An arginine on the N-terminal helix marked one end of the binding site on the target, the R3H domain of the RNA-binding protein KhpB from Streptococcus pneumoniae serotype 2. The binder was an antibody Fv. All structures here were computer-generated, and their effects on binding were predicted rather than measured.

Target: EHRAEVLQTYAQKLATRVLEEGRSHKTDPMSNSERKIIHRIISRMDGVTSYSEGDEPNRYVVVDTE

Starting antibody: VH: QVQLVQSGAEVKKPGASVKVSCKASGYIFPDDLINWMRQAPGQGLEWMGWIHLEDRETTYADKFQGRVTFTLDTSISTAYMELSRLRSDDTAVYYCARSFSILGIYIPTKWGQGTLVTVSS VL: DVVMTQSPLSLPVTLGQPASISCRSSQSLLNSFELNNLHWYLQKPGQSPQLLIYLASIRDWGVPDRFSGSGSGTDFTLKISRVEAEDVGVYYCMQSLGDYGTFGQGTKLEIK

A model of the two together, with the target as the first chain:
């Protein structure tokens, strides 16, 4: 559905950037449901990992190399 | 498959109020909202505001601030728009639309069939 | 206040020919996630608006691939590669930056 398509594309872009640059990237804050979907997408990709940082409403995703 | 069914056409006199209903069916997500728009005869679309489904927070376009109220009755899955102190230039088709939210963007995706409100003396 | 400007306002087209509609915003619609807050709707005669393209370039479910959207920031384009009779109606661009919606004036597409 709409949300999954948008988040899939965004997560892939983040992972590509992290792999190309060799350093972590932080997103802007997003909802818990959006962060969960991004983590699921990243978990299926080689060479990258993700975790959340910060407190609501300022909690965001960090994508890093493994 | 969200479906939105609006109440029927209304004829009102200047100074009266109108309350348009919008009944939703299908799944509702916490980050979704109901928009309200209108379209005067022969004119373009005009955004009136929205209401968040989960917390009922509202945003009203400046033009309507003080005259419009959005409410929800979750027991019957229905949103309402009430416009007061009607004038003849409030004659329009009024639409509700469900938006989904993604990364801070709200996107109207499904629209109701519209409700004609005619204001005449 | 974000002002959305469409051109042309009237677009007569021969069946089977391409059509192009421009939408310009008074400020950038790109958010911090690099998504463009720009959506396209078609209102066919006597009907409610229907979503065609969202986030500048993504076709909604069931929209034919002859419709495409492009652009970023302030300048956006909707293209129809081959106009069909069912494409007649008024096209609107819309933005909702900062929780405040604004529509363009509309472009009326007619078969000539």
């Amino acid at each position: 559905e709409h949300r999954a398509e948008v988040l899939q594309t965004y997560a892939q872009k983040l992972a590509t950037r992290v792999l190309e640059e060799g350093r972590s990237h932080k997103t802007d804050p997003m909802s818990n449901s959006e962060r969960k979907i991004i983590h699921r997408i990243i978990s299926r990709m080689d060479g990258v990992t993700s975790y959340s940082e910060g407190d609501e409403p300022n909690r965001y995703v960090v994508v890093d190399t493994e | 498959q969200v479906q939105l069914v609006q109440s029927g056409a209304e004829v009102k006199k200047p100074g009266a109020s109108v309350k348009v209903s919008c009944k939703a069916s299908g799944y509702i997500f916490p980050d979704d909202l109901i928009n309200w728009m209108r379209q005067a005869p022969g004119q373009g679309l005009e955004w009136m505001g929205w209401i968040h489904l989960e917390d009922r927070e509202t945003t009203y376009a400046d033009k309507f601030q003080g005259r419009v109220t959005f409410t929800l009755d979750t027991s019957i899955s229905t949103a309402y728009m009430e416009l007061s102190r009607l004038r003849s230039d409030d004659t329009a088709v009024y639409y509700c639309a469900r938006s989904f939210s993604i990364l801070g963007i709200y996107i109207p995706t499904k629209w109701g069939q519209g409700t004609l409100v005619t204001v005449s003396s | 206040d974000v002002v959305m400007t469409q051109s042309p306002l009237s677009l007569p087209v021969t069946l089977g020919q391409p059509a192009s509609i421009s939408c310009r915003s008074s400020q950038s619609l790109l958010n911090s996630f690099e998504l463009n807050n720009l959506h396209w709707y078609l209102q066919k005669p006597g009907q409610s608006p229907q979503l065609l393209i969202y986030l500048a370039s993504i076709r909604d479910w069931g929209v034919p691939d002859r419709f495409s959207g492009s652009g970023s920031g302030t300048d956006f384009t909707l293209k129809i590669s081959r106009v069909e009779a069912e494409d007649v109606g008024v096209y609107y661009c819309m933005q909702s930056l900062g929780d405040y919606g604004t529509f363009g004036q509309g472009t009326k597409l007619e078969i000539k």

Numbering runs sequentially along each chain, with no antibody scheme. Antibody residues carry VH or VL, and the rest belong to the target.

That arginine, Arg3, began with a salt bridge to VH Asp32. CDR-H3 lay against Val6, Leu7 and Tyr10, while CDR-L1 reached Lys13, Arg17 and the loop around Asp28. Each round altered the template, meaning the best design so far.

## Round 1

The changes were VH Ser101→Asn and VL Leu35→Phe. The serine, in CDR-H3, made a backbone hydrogen bond to Arg3, and the leucine, in CDR-L1, rested on Val6.

The predicted verdict was an equivalent binder, so the template stayed. Asparagine kept the bond, as suits a backbone contact. Phenylalanine added Tyr10 and VH Asp31 paired with Arg3, without evident net benefit.

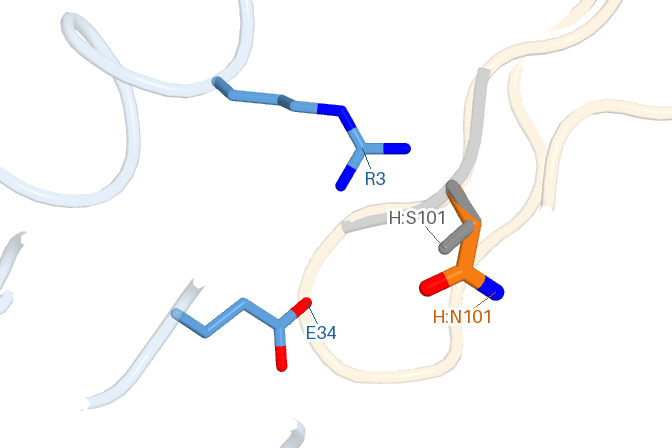
VH Ser101→Asn with target Arg3 and Glu34, showing the old side chain in gray, the new in orange and target residues in blue. Dashes in these pictures mark polar contacts in a single prediction; only those that persist from model to model count as bonds in the text.

## Round 2

VH Tyr106→Ser and VH Thr109→Asp both fell in CDR-H3. The tyrosine had no consistent target contact, and the threonine only grazed His2.

This variant was predicted to stick about as well as the template and was not kept. Neither replacement engaged the target further, which probably explains the tie.

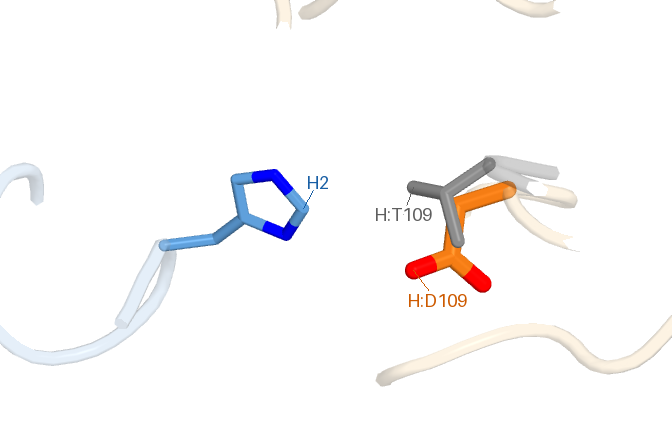
VH Thr109→Asp with target His2.

## Round 3

This round combined VH Phe100→Val, VH Ile102→Val and VL Ile58→Lys. VH Phe100 lay against His2 and Arg3, VH Ile102 covered Arg3, Val6 and Leu7, and VL Ile58, in CDR-L2, brushed Val6.

Computed affinity stayed near baseline, and the template stood. VH Val100 lost His2, VH Val102 added target Glu34, and the lysine formed a salt bridge with Glu5 and a hydrogen bond to Thr9. Such polar contacts cost bound water, which may have offset their value.

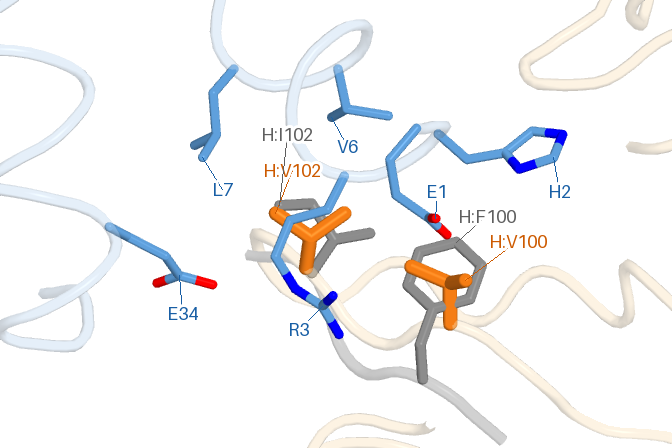
VH Ile102→Val and VH Phe100→Val with target His2, Arg3, Val6 and Leu7.

## Round 4

VH Phe29→Ser, in CDR-H1, joined VH Phe100→Val and VH Ser101→Asn. All three original residues contacted Arg3.

The set was modelled as roughly neutral for binding and was dropped. All three contacts faded, but Arg3 traded its salt bridge with VH Asp32 for one with VH Asp31, perhaps compensating.

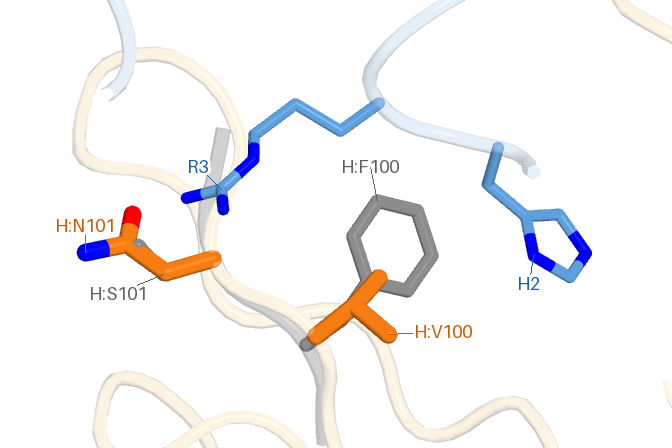
VH Phe100→Val and VH Ser101→Asn with target His2 and Arg3.

## Round 5

Next came VH Ile102→Trp and VH Leu103→His. The isoleucine covered Arg3, Val6 and Leu7. The leucine touched Leu7, Tyr10 and Met30, with a backbone hydrogen bond to target Glu34.

The prediction was a worse binder, and both were discarded. Each newcomer hydrogen-bonded to target Glu34, but the antibody shifted, and Arg3 lost VH Phe29, VH Asp32 and VH Ser101. Added bulk, polarity or both probably fitted this nonpolar patch poorly.

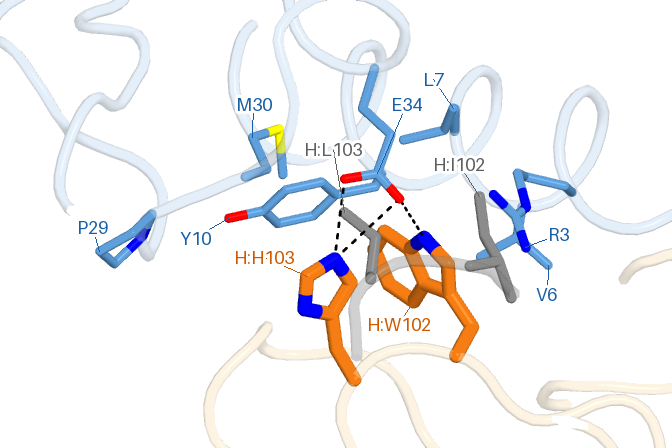
VH Ile102→Trp and VH Leu103→His with target Val6, Leu7, Tyr10, Met30 and Glu34.

## Round 6

VH Phe100→Val was paired with VL Ile58→Met. The ring had rested on His2 and Arg3, while the isoleucine scarcely reached Val6.

The predicted verdict was an improved binder, which became the template. Methionine lay against Glu5, and VH Ile102 and VH Thr109 took over His2 from the shortened side chain. Methionine's flexible reach plausibly helped, since the valine had previously appeared only in ties, but neither change was tested alone.

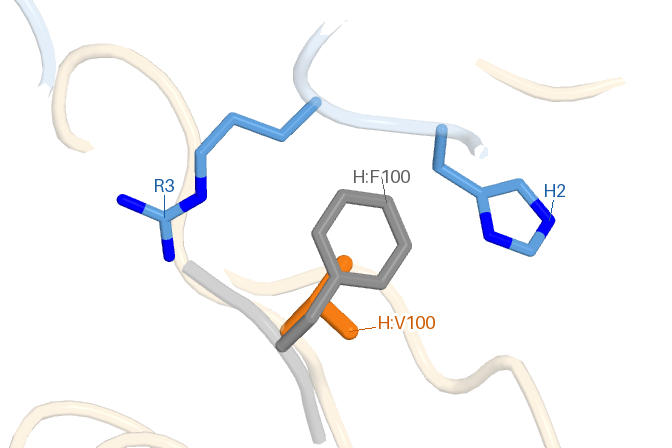
VH Phe100→Val with target His2 and Arg3.

## Round 7

The changes were VH Phe29→Ser, VH Ser101→Lys and VL Met58→Arg. The first two positions contacted Arg3, and the methionine touched Glu5.

The variant was expected to stick about as well as the template, which remained. Lysine preserved the backbone bond. Arginine left Glu5 for Val6 and a hydrogen bond to Thr9, while VL Tyr54 lost its bond to Glu5, apparently an even trade.

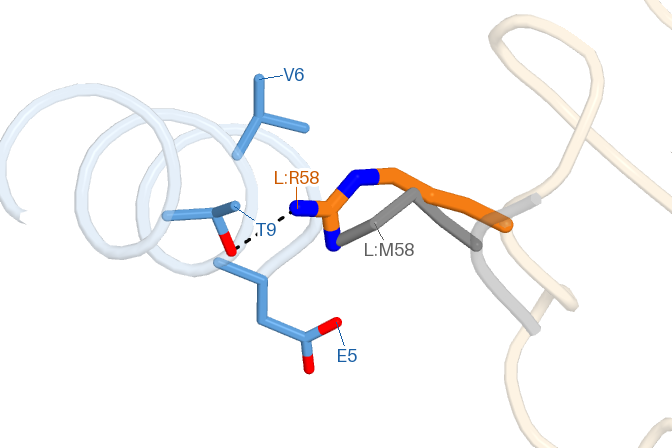
VL Met58→Arg with target Glu5, Val6 and Thr9.

## Round 8

VH Phe29→Gln and VH Thr109→Ser accompanied the framework change VL Tyr54→Gln. The phenylalanine touched Arg3, the threonine and tyrosine lay against His2, and the tyrosine also hydrogen-bonded to Glu5.

Together they lowered predicted affinity and were rejected. VH Gln29 hardly reached Arg3, VH Ser109 released His2, and VL Gln54 kept His2 but lost Glu5. New His2 contacts from VL Met58 and VL Trp61 apparently could not cover these losses.

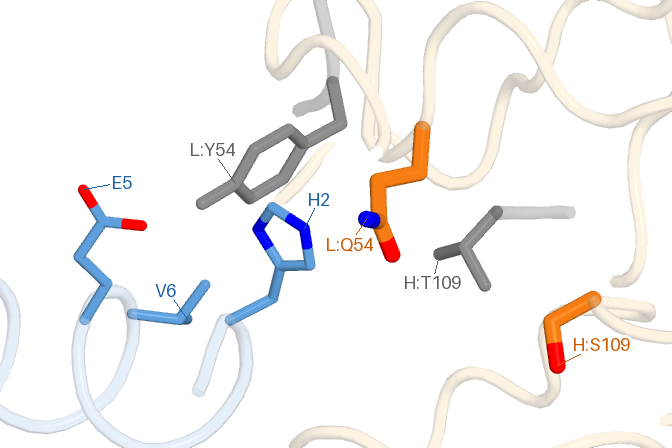
VL Tyr54→Gln and VH Thr109→Ser with target His2, Glu5 and Val6.

## Round 9

VH Phe29→Ser came with VH Ile102→Val. The phenylalanine rested on Arg3, and the isoleucine now touched His2, Arg3 and Val6.

The pair was modelled as stabilizing for binding and entered the template. Serine only skimmed Arg3, while valine exchanged His2 for Leu7, perhaps seating the loop better on the helix. Each had appeared in earlier ties, so any benefit seemed to depend on context.

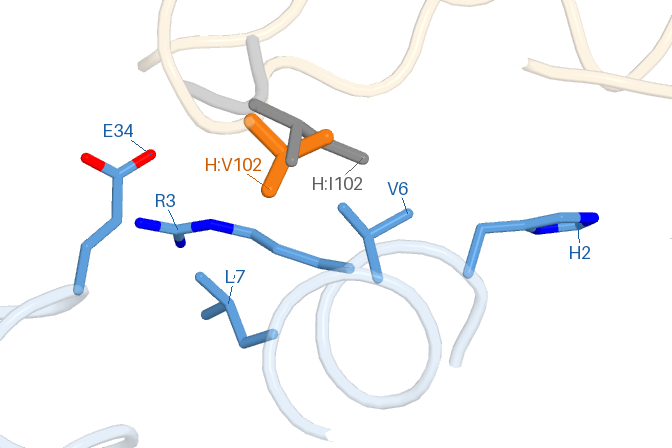
VH Ile102→Val with target His2, Arg3, Val6 and Leu7.

## Round 10

VH Ser101→Pro and VL Asp60→Asn replaced two hydrogen-bonding residues, the partners of Arg3 and His2 respectively.

A worse binder was predicted, and the template stayed. Asparagine still bonded to His2, but the backbone bond to Arg3 vanished. Proline, which restricts backbone shape and lacks an amide hydrogen, was the likelier cause, although losing the aspartate's charge could also have mattered.

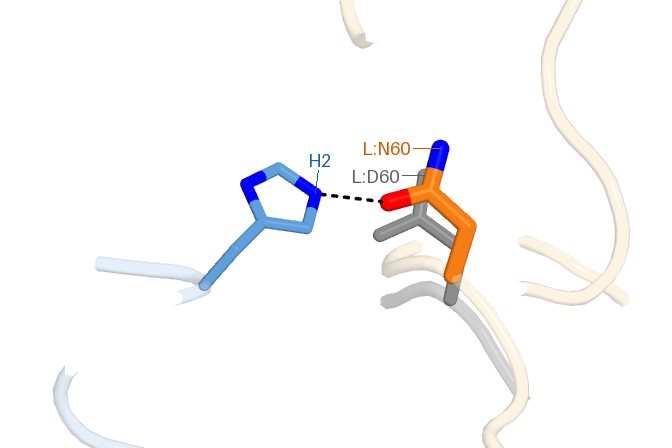
VL Asp60→Asn with target His2.

## Round 11

This round made VH Ser101→Asn and VL Asn36→Asp. The serine bonded to Arg3, whereas VL Asn36, in CDR-L1, had no lasting target contact.

The computed verdict was an equivalent binder, and neither change was retained. The backbone bond survived and the aspartate stayed off the target, so the interface probably felt little difference.

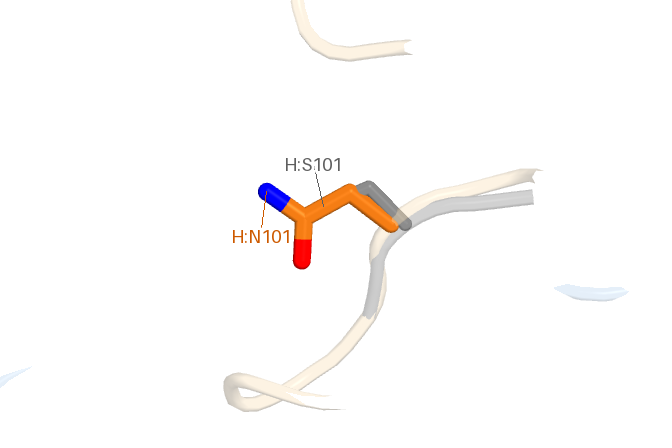
VH Ser101→Asn, with no target residue close enough to draw.

## Round 12

VH Ser101→Leu, at the Arg3 bond, was combined with VL Glu34→Gly. This CDR-L1 glutamate formed salt bridges with Lys13 and Arg17.

The variant was predicted to hold about as well as the template and was set aside. Leucine kept the backbone bond, while glycine lost both bridges. Either they were worth little, or a new bridge between VH Arg98 and Glu1 compensated.

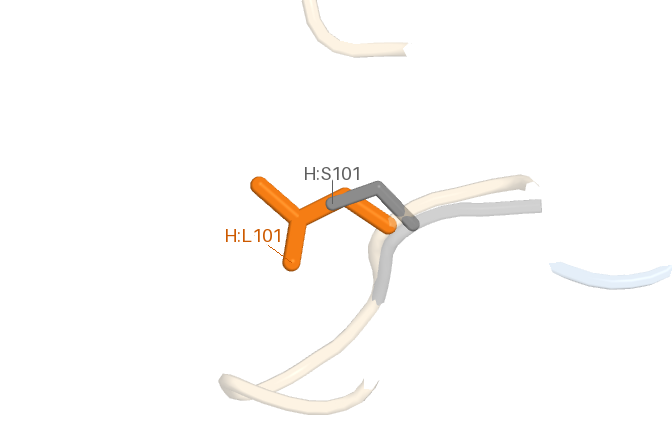
VH Ser101→Leu, with no target residue within drawing range.

## Round 13

VH Ser29→Phe restored the original residue, alongside VL Phe33→Tyr. The serine grazed Arg3, and VL Phe33 sat against Tyr10, Asp28 and Met30.

Predicted affinity fell below the template's, so both were dropped. Tyrosine kept those contacts and added a hydrogen bond to the Pro29 backbone, VH Phe29 found no stable partner, and VL Ser32 packed less against Asp28. These contacts did not clearly explain the decline.

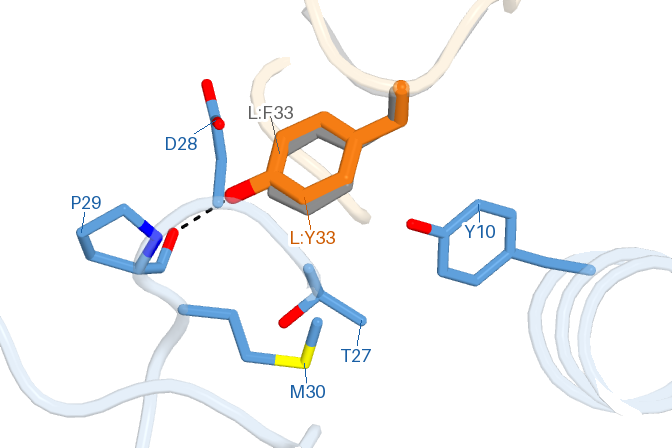
VL Phe33→Tyr with target Tyr10, Asp28, Pro29 and Met30.

## Round 14

The changes were VH Val100→Asp, VH Thr109→Leu and VL Glu34→Trp. Here the valine touched Arg3, the threonine touched His2, and the glutamate paired with Lys13 and Arg17.

The trio was computed to destabilize binding and was rejected. Aspartate lost Arg3 despite its opposite charge, while leucine kept His2. Tryptophan spread over Tyr10, Lys13, Leu14, Arg17 and His25. Since losing the salt bridges had been tolerated before, the aspartate was a plausible culprit, though added bulk elsewhere could have contributed.

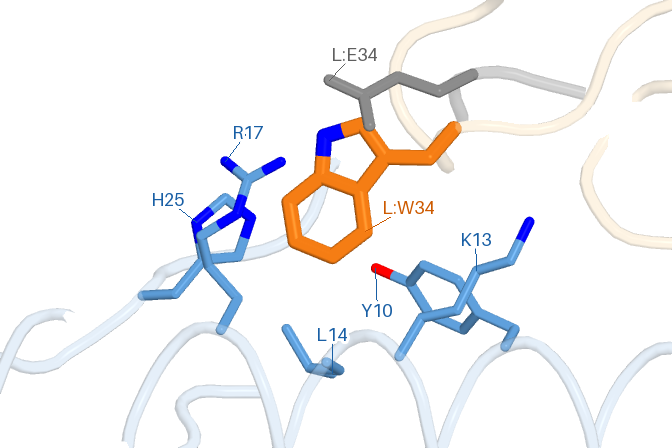
VL Glu34→Trp with target Tyr10, Lys13, Leu14, Arg17 and His25.

## Round 15

VH Glu57→Ala, in CDR-H2, came with VH Gly104→Arg and VL Leu35→Phe. Neither VH residue held the target, and the leucine by now only brushed Val6.

The prediction was a better binder, and all three were carried forward. Phenylalanine covered Val6, Thr9 and Tyr10, while the VH replacements made no steady contact. The ring probably filled space along the helix, but it had featured in a tie in round 1, and indirect effects of the VH changes remained possible.

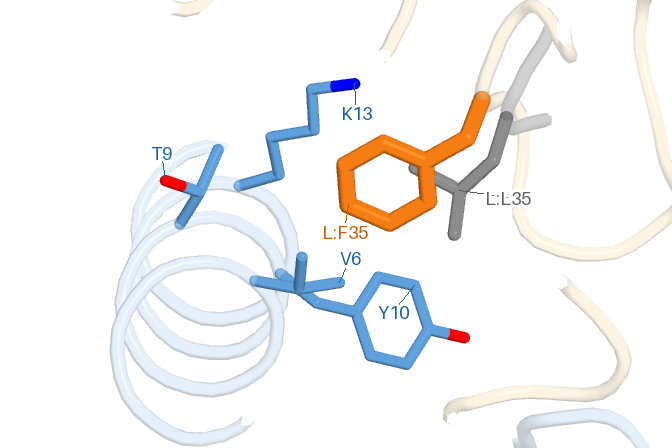
VL Leu35→Phe with target Val6, Thr9, Tyr10 and Lys13.

## Round 16

VH Ser101→Asn was paired with VL Asp99→Ser. VH Ser101 bonded to Arg3, and the CDR-L3 aspartate had no regular target partner.

The pair was predicted to be about neutral for binding, leaving the template unchanged. The backbone bond persisted. Arg3 lost its salt bridge with VH Asp32 but also escaped the like charge of VH Arg98, effects that may have cancelled.

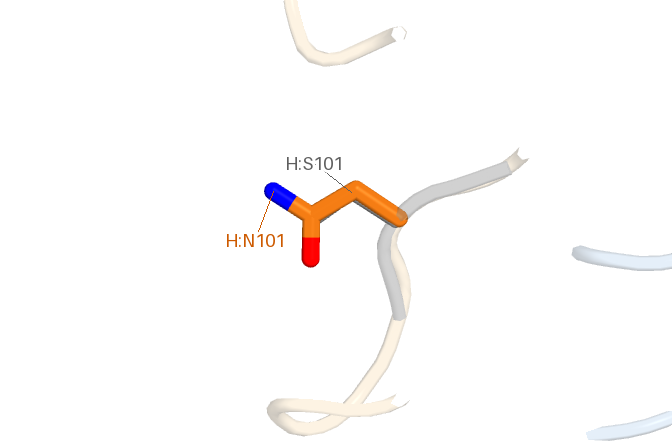
VH Ser101→Asn, with no target residue near enough to show.

## What the predictions favored

The best design came from round 15, with a confidently modelled interface and far better predicted binding than the start. It carried VH Phe29→Ser, VH Glu57→Ala, VH Phe100→Val, VH Ile102→Val, VH Gly104→Arg, VL Leu35→Phe and VL Ile58→Met.

Final antibody: VH: QVQLVQSGAEVKKPGASVKVSCKASGYISPDDLINWMRQAPGQGLEWMGWIHLEDRATTYADKFQGRVTFTLDTSISTAYMELSRLRSDDTAVYYCARSVSVLRIYIPTKWGQGTLVTVSS VL: DVVMTQSPLSLPVTLGQPASISCRSSQSLLNSFEFNNLHWYLQKPGQSPQLLIYLASMRDWGVPDRFSGSGSGTDFTLKISRVEAEDVGVYYCMQSLGDYGTFGQGTKLEIK

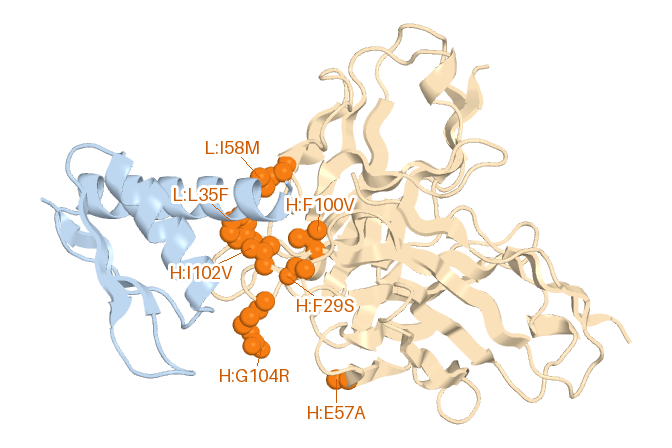
The final complex, with the target pale blue, the antibody pale orange and changed side chains as orange spheres.

Because changes came in groups, individual preferences remained inferences. The predictions favored aliphatic side chains along the helix: valines at VH 100 and VH 102, with VH Leu103 reaching Leu7, Tyr10 and Met30. They also favored phenylalanines at VL 33 and VL 35 around Tyr10, and methionine at VL 58 beside Glu5.

The favored interface held His2 with VL Tyr54, VL Asp60 and VH Thr109, and Arg3 with VH Asp32 and a backbone bond at VH 101, where serine, asparagine, lysine and leucine were all tolerated. Extra salt bridges or broader contact did not reliably improve predicted binding. The main things to avoid were proline at VH 101, aspartate at VH 100, bulky or polar rings at VH 102 and VH 103, and trimming the side chains at VL 54 and VH 109.